# Shaping a minibinder against RNA polymerase III subunit C25

The target is the C25 subunit of RNA polymerase III from a green plant, part of the enzyme that makes transfer RNAs. Its binding site consists mostly of beta strands, with neighbouring loops and a mixture of hydrophobic and charged side chains.

Target sequence, which may represent one domain: MFNLVTIEDTIRIPPHNLSLPLVEAIKLQIQSLFFDKVIKDQGLVITLYDICSVEGGFVFPGDGAPTYKVEFRLVMFKPFIGEVLVGKLKKCDKSGLYLSLGFFEDIHVPEHLLQQPSRFDEEENLWVWSYNENDMFMDLEEEVRFRVEHVKYPPIPVEQDNNAKPFAPMEMTALINADGLGLVSWWS

Starting binder, 63 residues long: QTELTVEDYDRFATMTPSQIFSYLEDRGYSDPRALFYAYIVQRIRNGEFPLSGEEKIPLRRRR

Predicted structure:
Amino acid sequence: MFNLVTIEDTIRIPPHNLSLPLVEAIKLQIQSLFFDKVIKDQGLVITLYDICSVEGGFVFPGDGAPTYKVEFRLVMFKPFIGEVLVGKLKKCDKSGLYLSLGFFEDIHVPEHLLQQPSRFDEEENLWVWSYNENDMFMDLEEEVRFRVEHVKYPPIPVEQDNNAKPFAPMEMTALINADGLGLVSWWS
Amino acid sequence: QTELTVEDYDRFATMTPSQIFSYLEDRGYSDPRALFYAYIVQRIRNGEFPLSGEEKIPLRRRR
């Protein structure tokens, strides 16, 4: 679920932060540059773990502020394929389920990866699994145990219609169509 | 509430990350996301939280 990534980058300290202790100023810049960002193929940046080294204090001609070469570690959210996680069911539509971990919410279970046979009930706007003559409703806000099927990093869109969908730089496809997966309450 | 208690750390040991995050949101902590991240870092430092991996990447940003 989480991993460490060591990064080397050049960090410019803006003039208004020069009064801070250097390590504090560097942490603020790392927060500004990396937090809540997705690094393609590396996952979602969670937080700074530590700063390994700081070099320099170079001031380029025409720049009033120093730049440092910094080696630091980030905690990344990078789930692996086949990993089993537990999230909340936030939304259903005809395409499937939308799940949330709280800190990460771009999780989709497509209809073909639901327990079979399942149907979308248009009156309740919920998916229903038919099991042993019972209708097992996939109620909102229930905990869902799922397996990671695929993670993708879509390219940044070129300017689109004003009614375009929100951009998601990291998207997870999940499955529940295996024993012990789906609503946690189904297996207690 | 601005910091995690020892009782919170013990409670979280049996919870999923999603449950921990929901707990922090529901209990009126001032910054649930920051506290969740601090907890994850502390667990990693203590060797109590499994990492999926550790990598070094030459990510260089614009100059």

The binder begins with three regions in contact. Helix 2 lies against the target loop from Leu101 to Phe103, and helix 3 covers target Ile46, Thr47 and Tyr49. An extended tail runs beside the target's first strand, forming backbone hydrogen bonds with its Phe2, Leu4 and Thr6.

All structures and outcomes here come from computational prediction, and none is measured. Each variant is made from the running best, initially the starting design, and its changes are carried forward only if predicted binding improves.

## The tail beside the first strand

With L51F and R61E installed, the binder is predicted to be equivalent to the starting design. Binder Leu51 rests against target Phe2, Asn3 and Leu4, whereas phenylalanine only grazes Phe2. Backbone hydrogen bonds from the tail to target Phe2 and Leu4 also disappear, and binder position 61 loses a faint contact with target Asp9. The contacts do not explain why these losses cost so little.

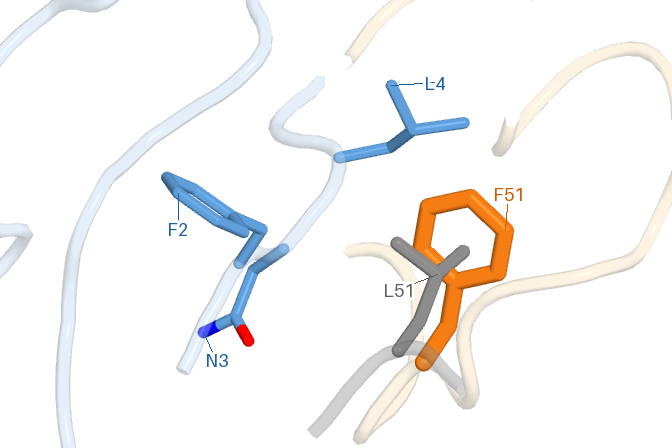
L51F beside target Phe2, Asn3 and Leu4, with the old side chain in gray, the new one in orange and target residues in blue. Each close-up shows one of several predicted models, with close polar atoms joined by dashes; only those that persist from model to model count as bonds in the text.

Compared with the running best, K56R with L59I is predicted to bind about equally well. Arginine at binder position 56 keeps the positive charge, the salt bridge to target Glu71 and the contact with target Thr6. Binder Ile59 still meets target Ile7 but misses Phe34, and binder Glu54 loses its salt bridge to target Arg73.

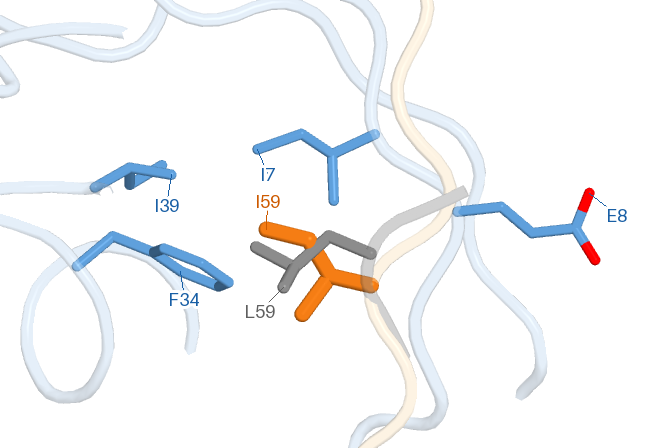
L59I near target Ile7, Glu8, Phe34 and Ile39.

## The helices and their surroundings

Variant S22Y brings a gain in predicted affinity and becomes the running best. The binder's small serine scarcely reaches target Lys88. Tyrosine lies against target Lys88, Leu101 and Gly102, and forms hydrogen bonds to Ser100 and the Gly102 backbone. A broad ring tipped with a hydroxyl seems well suited to a surface that offers both nonpolar atoms and polar partners.

The effect also spreads along the helix. Binder Pro17 gains contact with target Phe2 and Phe103, and binder Ser18 forms a hydrogen bond to the backbone of target Leu101.

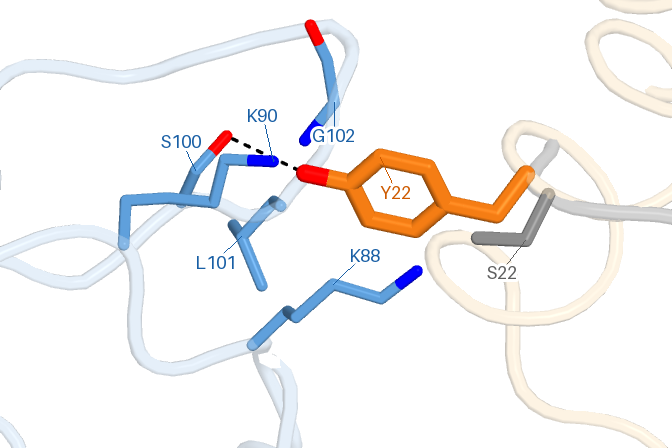
S22Y beside target Lys88, Ser100, Leu101 and Gly102.

For P17F with L59K, predicted binding falls sharply. In the running best, binder Pro17 nestles among target Met1, Phe2 and Phe103, while binder Leu59 lies by target Glu8 and Asp9. The variant cannot be placed reliably on the target, so its contacts are unknown. Phenylalanine may be too large for the space that proline occupies, although the lysine could share the blame.

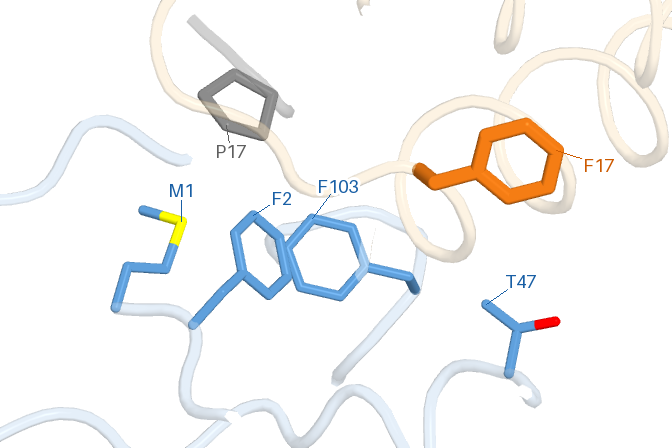
P17F, with the variant laid onto the earlier design's pose, near target Met1, Phe2, Thr47 and Phe103.

Once V41H is introduced, the binder is expected to hold the target as before. Histidine keeps valine's contact with target Tyr49, adds a hydrogen bond to its backbone and reaches target Thr47. Binder Tyr37 meanwhile loses its own contact with Thr47, so the gains and the loss may cancel. Valine stays.

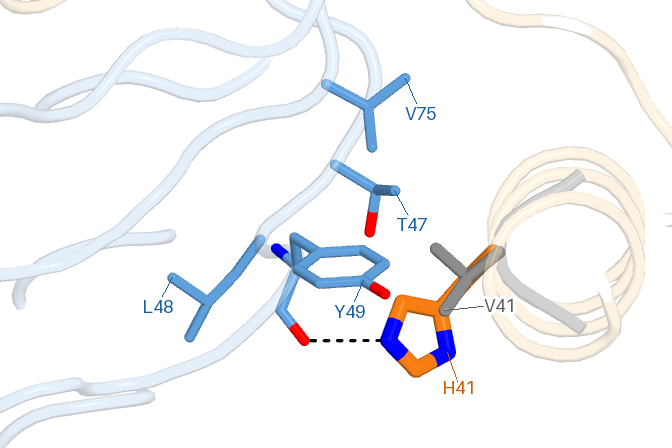
V41H near target Thr47, Leu48, Tyr49 and Val75.

With T16I, S18L, S52Q and E55H installed, the design is predicted to be an inferior binder. The new side chains do find partners: binder Ile16 meets target Val86, binder Leu18 spreads across target Val86 to Lys88, binder Gln52 reaches target Met1, Phe80 and Glu83, and binder His55 touches target Val5.

However, binder position 18 gives up its hydrogen bond to the target Leu101 backbone, and position 55 its salt bridge to target Lys78. Binder Pro17 also loses target Phe2 and Phe103. These losses may outweigh the added surface, but no single change can be held responsible.

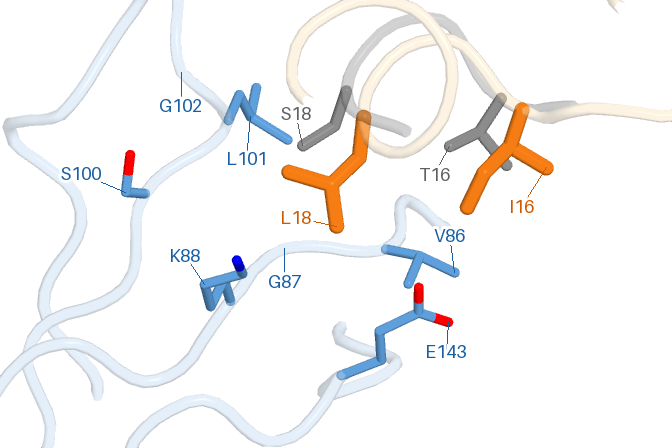
S18L and T16I near target Val86, Gly87, Lys88, Leu101 and Glu143.

Against the running best, Y37R with R62F is predicted to bind better, and both changes are carried forward. Binder Tyr37 lies on target Ile46 and Thr47. Arginine keeps the Thr47 contact, reaches target Phe35, donates a hydrogen bond to the Ile46 backbone and forms a salt bridge with target Asp36. Its long stem and charged tip appear to suit a nonpolar patch bordered by an acid.

In the tail, binder Phe62 settles against target Phe34 and Ile39, where arginine has no lasting partner. Either change, or both, could account for the improvement.

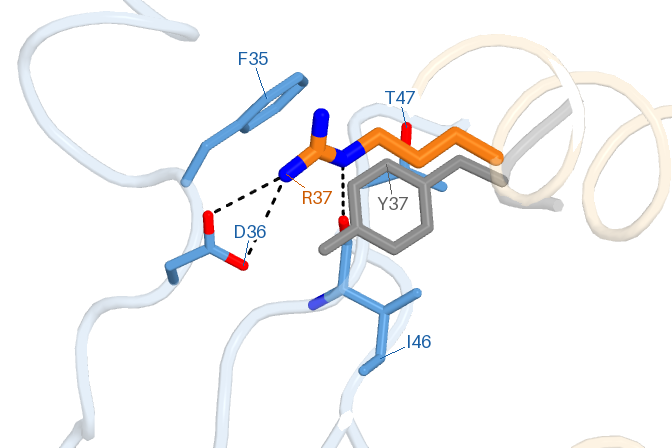
Y37R beside target Phe35, Asp36, Ile46 and Thr47.

The variant combining F21Y, Y22F, I57F and R63F leaves predicted affinity about level. Binder Tyr21 keeps the contacts with target Gly102 and Phe103. Binder Phe22 lacks tyrosine's hydrogen bonds but still covers target Lys88, Leu101 and Gly102, which suggests that the ring matters more than the hydroxyl. Binder Phe57 trades target Val5 and Gln42 for Ile39, and binder position 63 loses its salt bridge to target Asp9, with no clear net cost.

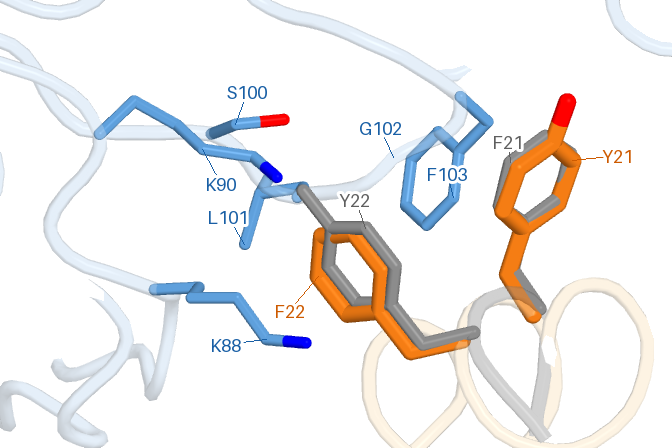
Y22F and F21Y near target Lys88, Lys90 and Ser100 through Phe103.

## Along the tail and across the helices

For P58L with R60N, predicted binding stays put. Neither original binder residue has a steady partner. Leucine only brushes target Thr6 and Glu8, and asparagine does the same at target Glu8 and Asp9. Binder Leu59 gains contact with target Ile7, but these additions seem too small to matter.

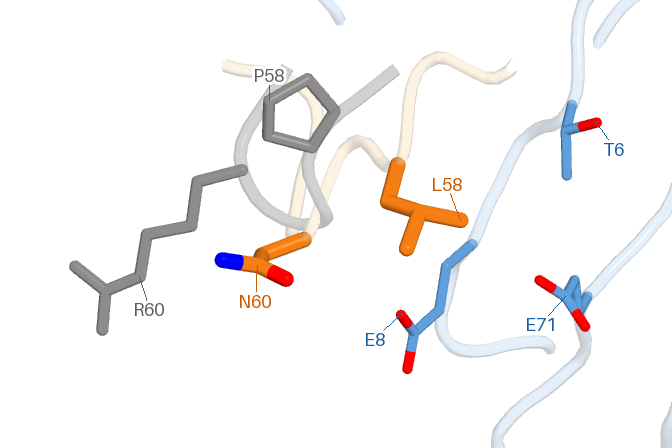
R60N and P58L near target Thr6, Glu8 and Glu71.

Once L51I is made, the binder is expected to bind much as before. Isoleucine retains target Asn3 and Leu4 but loses Phe2. That contact therefore seems dispensable at this position, as the earlier phenylalanine variant also suggests.

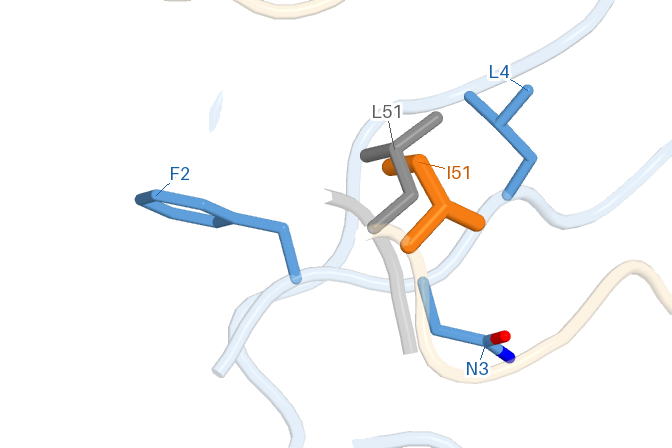
L51I beside target Phe2, Asn3 and Leu4.

With P17D, Y22L, I44R and L59F installed, the design is predicted to be a far poorer binder. Binder Asp17 loses target Phe103, and binder Arg44 loses target Val75. Both put a charge against hydrophobic surface, where shedding water is likely to be costly. Binder Leu22 touches target Gly87 and Leu101 but gives up Lys88, Gly102 and tyrosine's hydrogen bonds, while binder Phe59 finds target Ile7 and Ile39. The helix changes are plausible causes, though their shares cannot be separated.

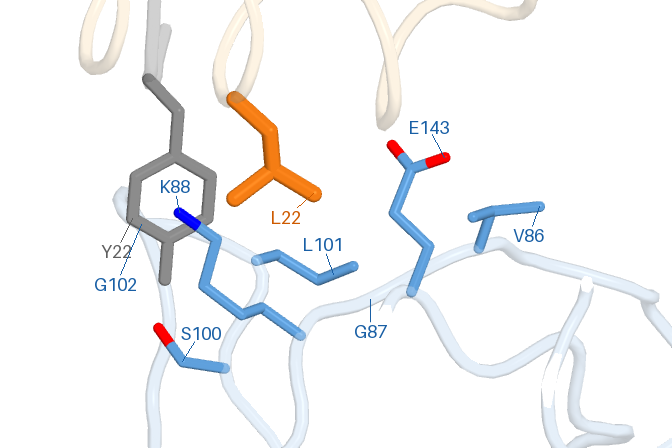
Y22L near target Gly87, Lys88, Ser100, Leu101 and Gly102.

Relative to the running best, I57E with R60N is predicted to be equivalent. Binder Ile57 rests on target Val5 and Gln42 and pairs its backbone with target Thr6, whereas glutamate keeps only a glancing contact with Thr6. Binder Asn60 hardly reaches target Glu8. Binder Glu55 picks up target Val5, so neighbouring tail residues may compensate for one another.

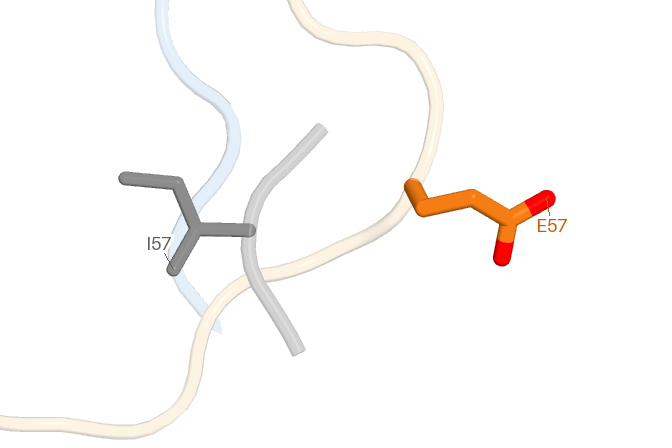
I57E, with the old binder laid onto the new pose and no target residue close enough to be drawn.

The variant carrying Y22S, R37L, S52I and L59I suffers a large loss of predicted affinity. Binder Ser22 forms a hydrogen bond to target Lys88 but leaves the ring's other contacts unfilled. Binder Leu37 lies on target Ile46 and Thr47 without arginine's salt bridge or hydrogen bond. Binder Ile52 adds contacts with target Met1, Phe2, Lys78 and Phe80, and binder Ile59 keeps target Glu8 but loses Asp9. Because S22Y helps on its own, reversing it probably explains part of the loss.

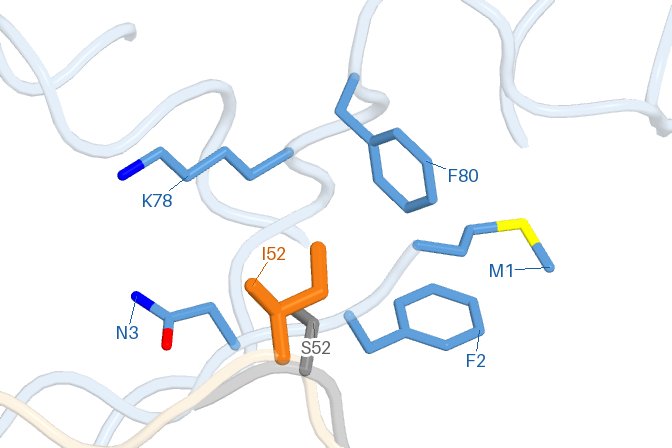
S52I near target Met1, Phe2, Lys78 and Phe80.

For P17S with I57E, predicted binding holds steady. Binder Ser17 loses target Met1 but keeps Phe2 and Phe103, suggesting that a small, uncharged residue can stand in for proline. As binder Glu57 withdraws, binder Pro58 meets target Thr6, and binder Leu59 touches target Ile7 and pairs its backbone with Glu8. The tail again appears able to rearrange.

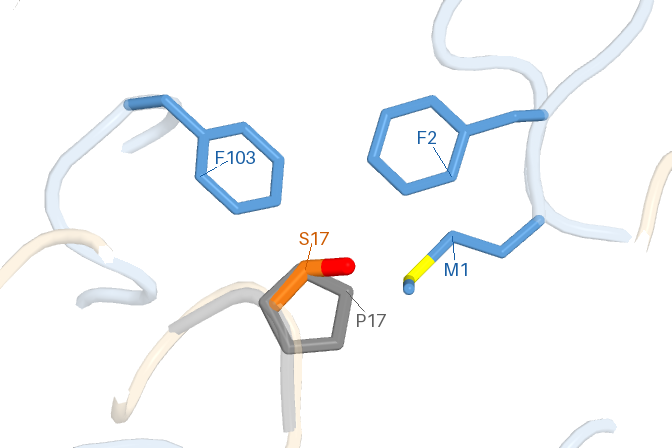
P17S beside target Met1, Phe2 and Phe103.

Once R61G is introduced, the modelled binder holds the target about as tightly as before. Binder Arg61 only skims target Glu8, so removing its side chain probably sacrifices little. Glycine makes no lasting contact, and a new one between binder Ile57 and target Ile39 brings no clear benefit.

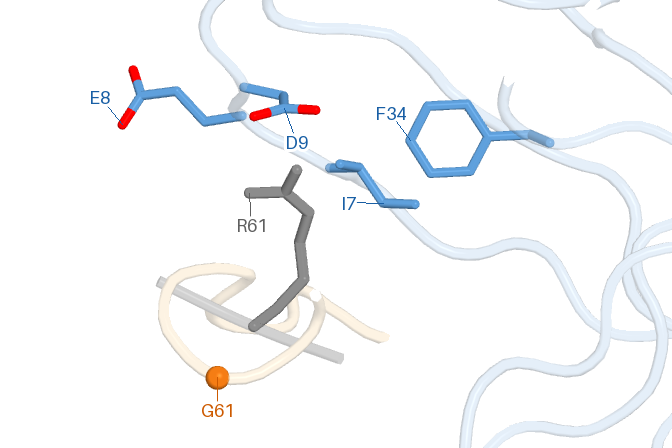
R61G near target Ile7, Glu8, Asp9 and Phe34.

With L51Y installed, the design is predicted to be an equivalent binder. Tyrosine keeps target Asn3 and Leu4 and loses Phe2, while binder Glu54 gains a hydrogen bond to target Thr6. Binder position 51 seems to accept several bulky side chains without favoring any over leucine.

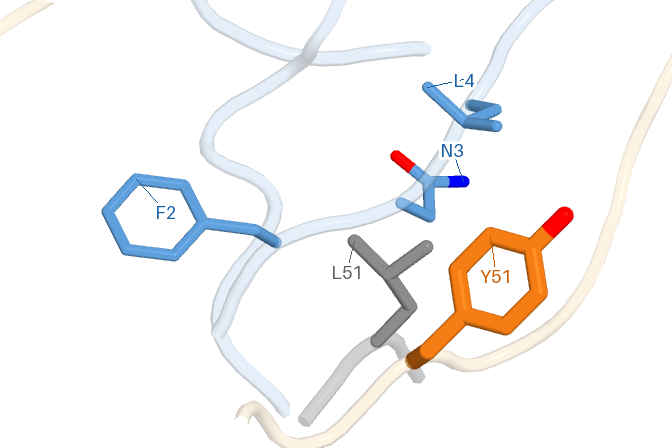
L51Y beside target Phe2, Asn3 and Leu4.

## Helix 3 and its neighbours

Compared with the running best, the combination of R43V, R45K, I57E and R60N is predicted to bind better, and all four changes are carried forward. Binder position 43 has no steady target contact before or after. Binder Lys45, like arginine, lies against target Tyr49 and forms a hydrogen bond to its backbone. Binder Glu57 and Asn60 only brush target Thr6 and Glu8, respectively.

The new contacts appear elsewhere: binder Val41 meets target Thr47, binder Ile44 meets target Phe2, and binder Phe49 meets target Met1, although binder Phe62 loses target Ile39. Since I57E with R60N is neutral as a pair, the helix changes probably contribute, alone or together with that pair. They may help the helix settle, but their own contacts do not explain the gain.

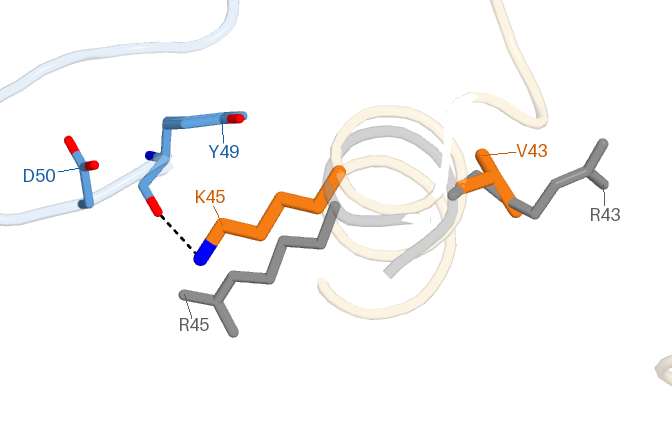
R45K and R43V shown with target Tyr49 and Asp50.

Variant R33Y gives about the same predicted affinity and is not retained. Binder Arg33 is only marginally in contact with target Asp36, whereas tyrosine lies against it and forms a hydrogen bond. That aspartate already pairs with binder Arg37, so another polar partner may add little.

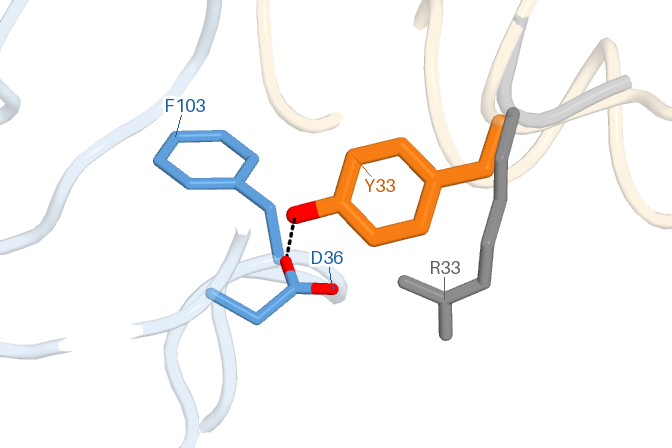
R33Y near target Asp36 and Phe103.

## The whole interface

The best design carries S22Y, Y37R, R43V, R45K, I57E, R60N and R62F. It is predicted to bind far better than the starting design, and its interface is modelled with confidence.

Final binder sequence: QTELTVEDYDRFATMTPSQIFYYLEDRGYSDPRALFRAYIVQVIKNGEFPLSGEEKEPLNRFR

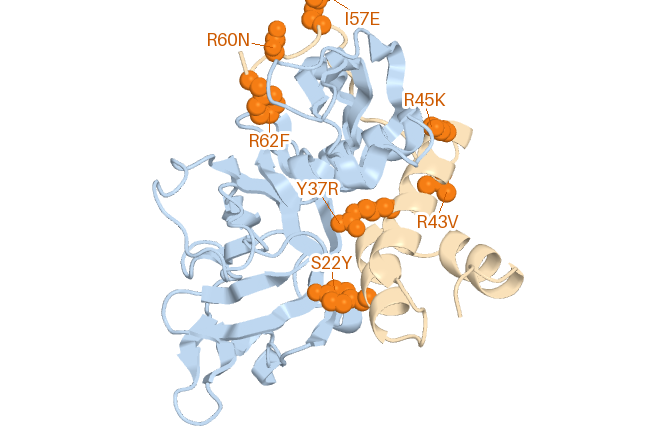
The whole final complex, with the target in pale blue, the binder in pale orange and side chains that differ from the start as orange spheres.

On binder helix 2, the predictions favor an aromatic ring at position 22, covering target Lys88, Leu101 and Gly102. Tyrosine has the most direct support, and phenylalanine appears tolerated. They also favor a compact, uncharged residue at binder position 17, beside target Phe2 and Phe103, and are consistent with keeping binder Ser18 for its hydrogen bond to the target backbone.

On helix 3, the favored design places Arg37 next to target Asp36. Binder Phe36, Ile40, Val41 and Ile44 form a hydrophobic face against target Phe103, Phe2, Tyr49 and Val75, and either lysine or arginine at binder position 45 reaches the target Tyr49 backbone.

The tail pairs its backbone with the target's first strand through binder positions 52, 53, 55 and 59, with Leu59 taking over the contacts first made by Ile57. Binder Phe62 supplies a ring against target Phe34, although its contribution is not separated from that of binder Arg37. Side chains at binder positions 51, 57, 60 and 61 can vary with little predicted effect.

The changes to avoid are inferred from variants with several changes at once, so each is tentative. The predictions disfavor bulk or negative charge at binder position 17, a small or aliphatic residue at 22, leucine in place of arginine at 37, and a positive charge in the hydrophobic face at 44.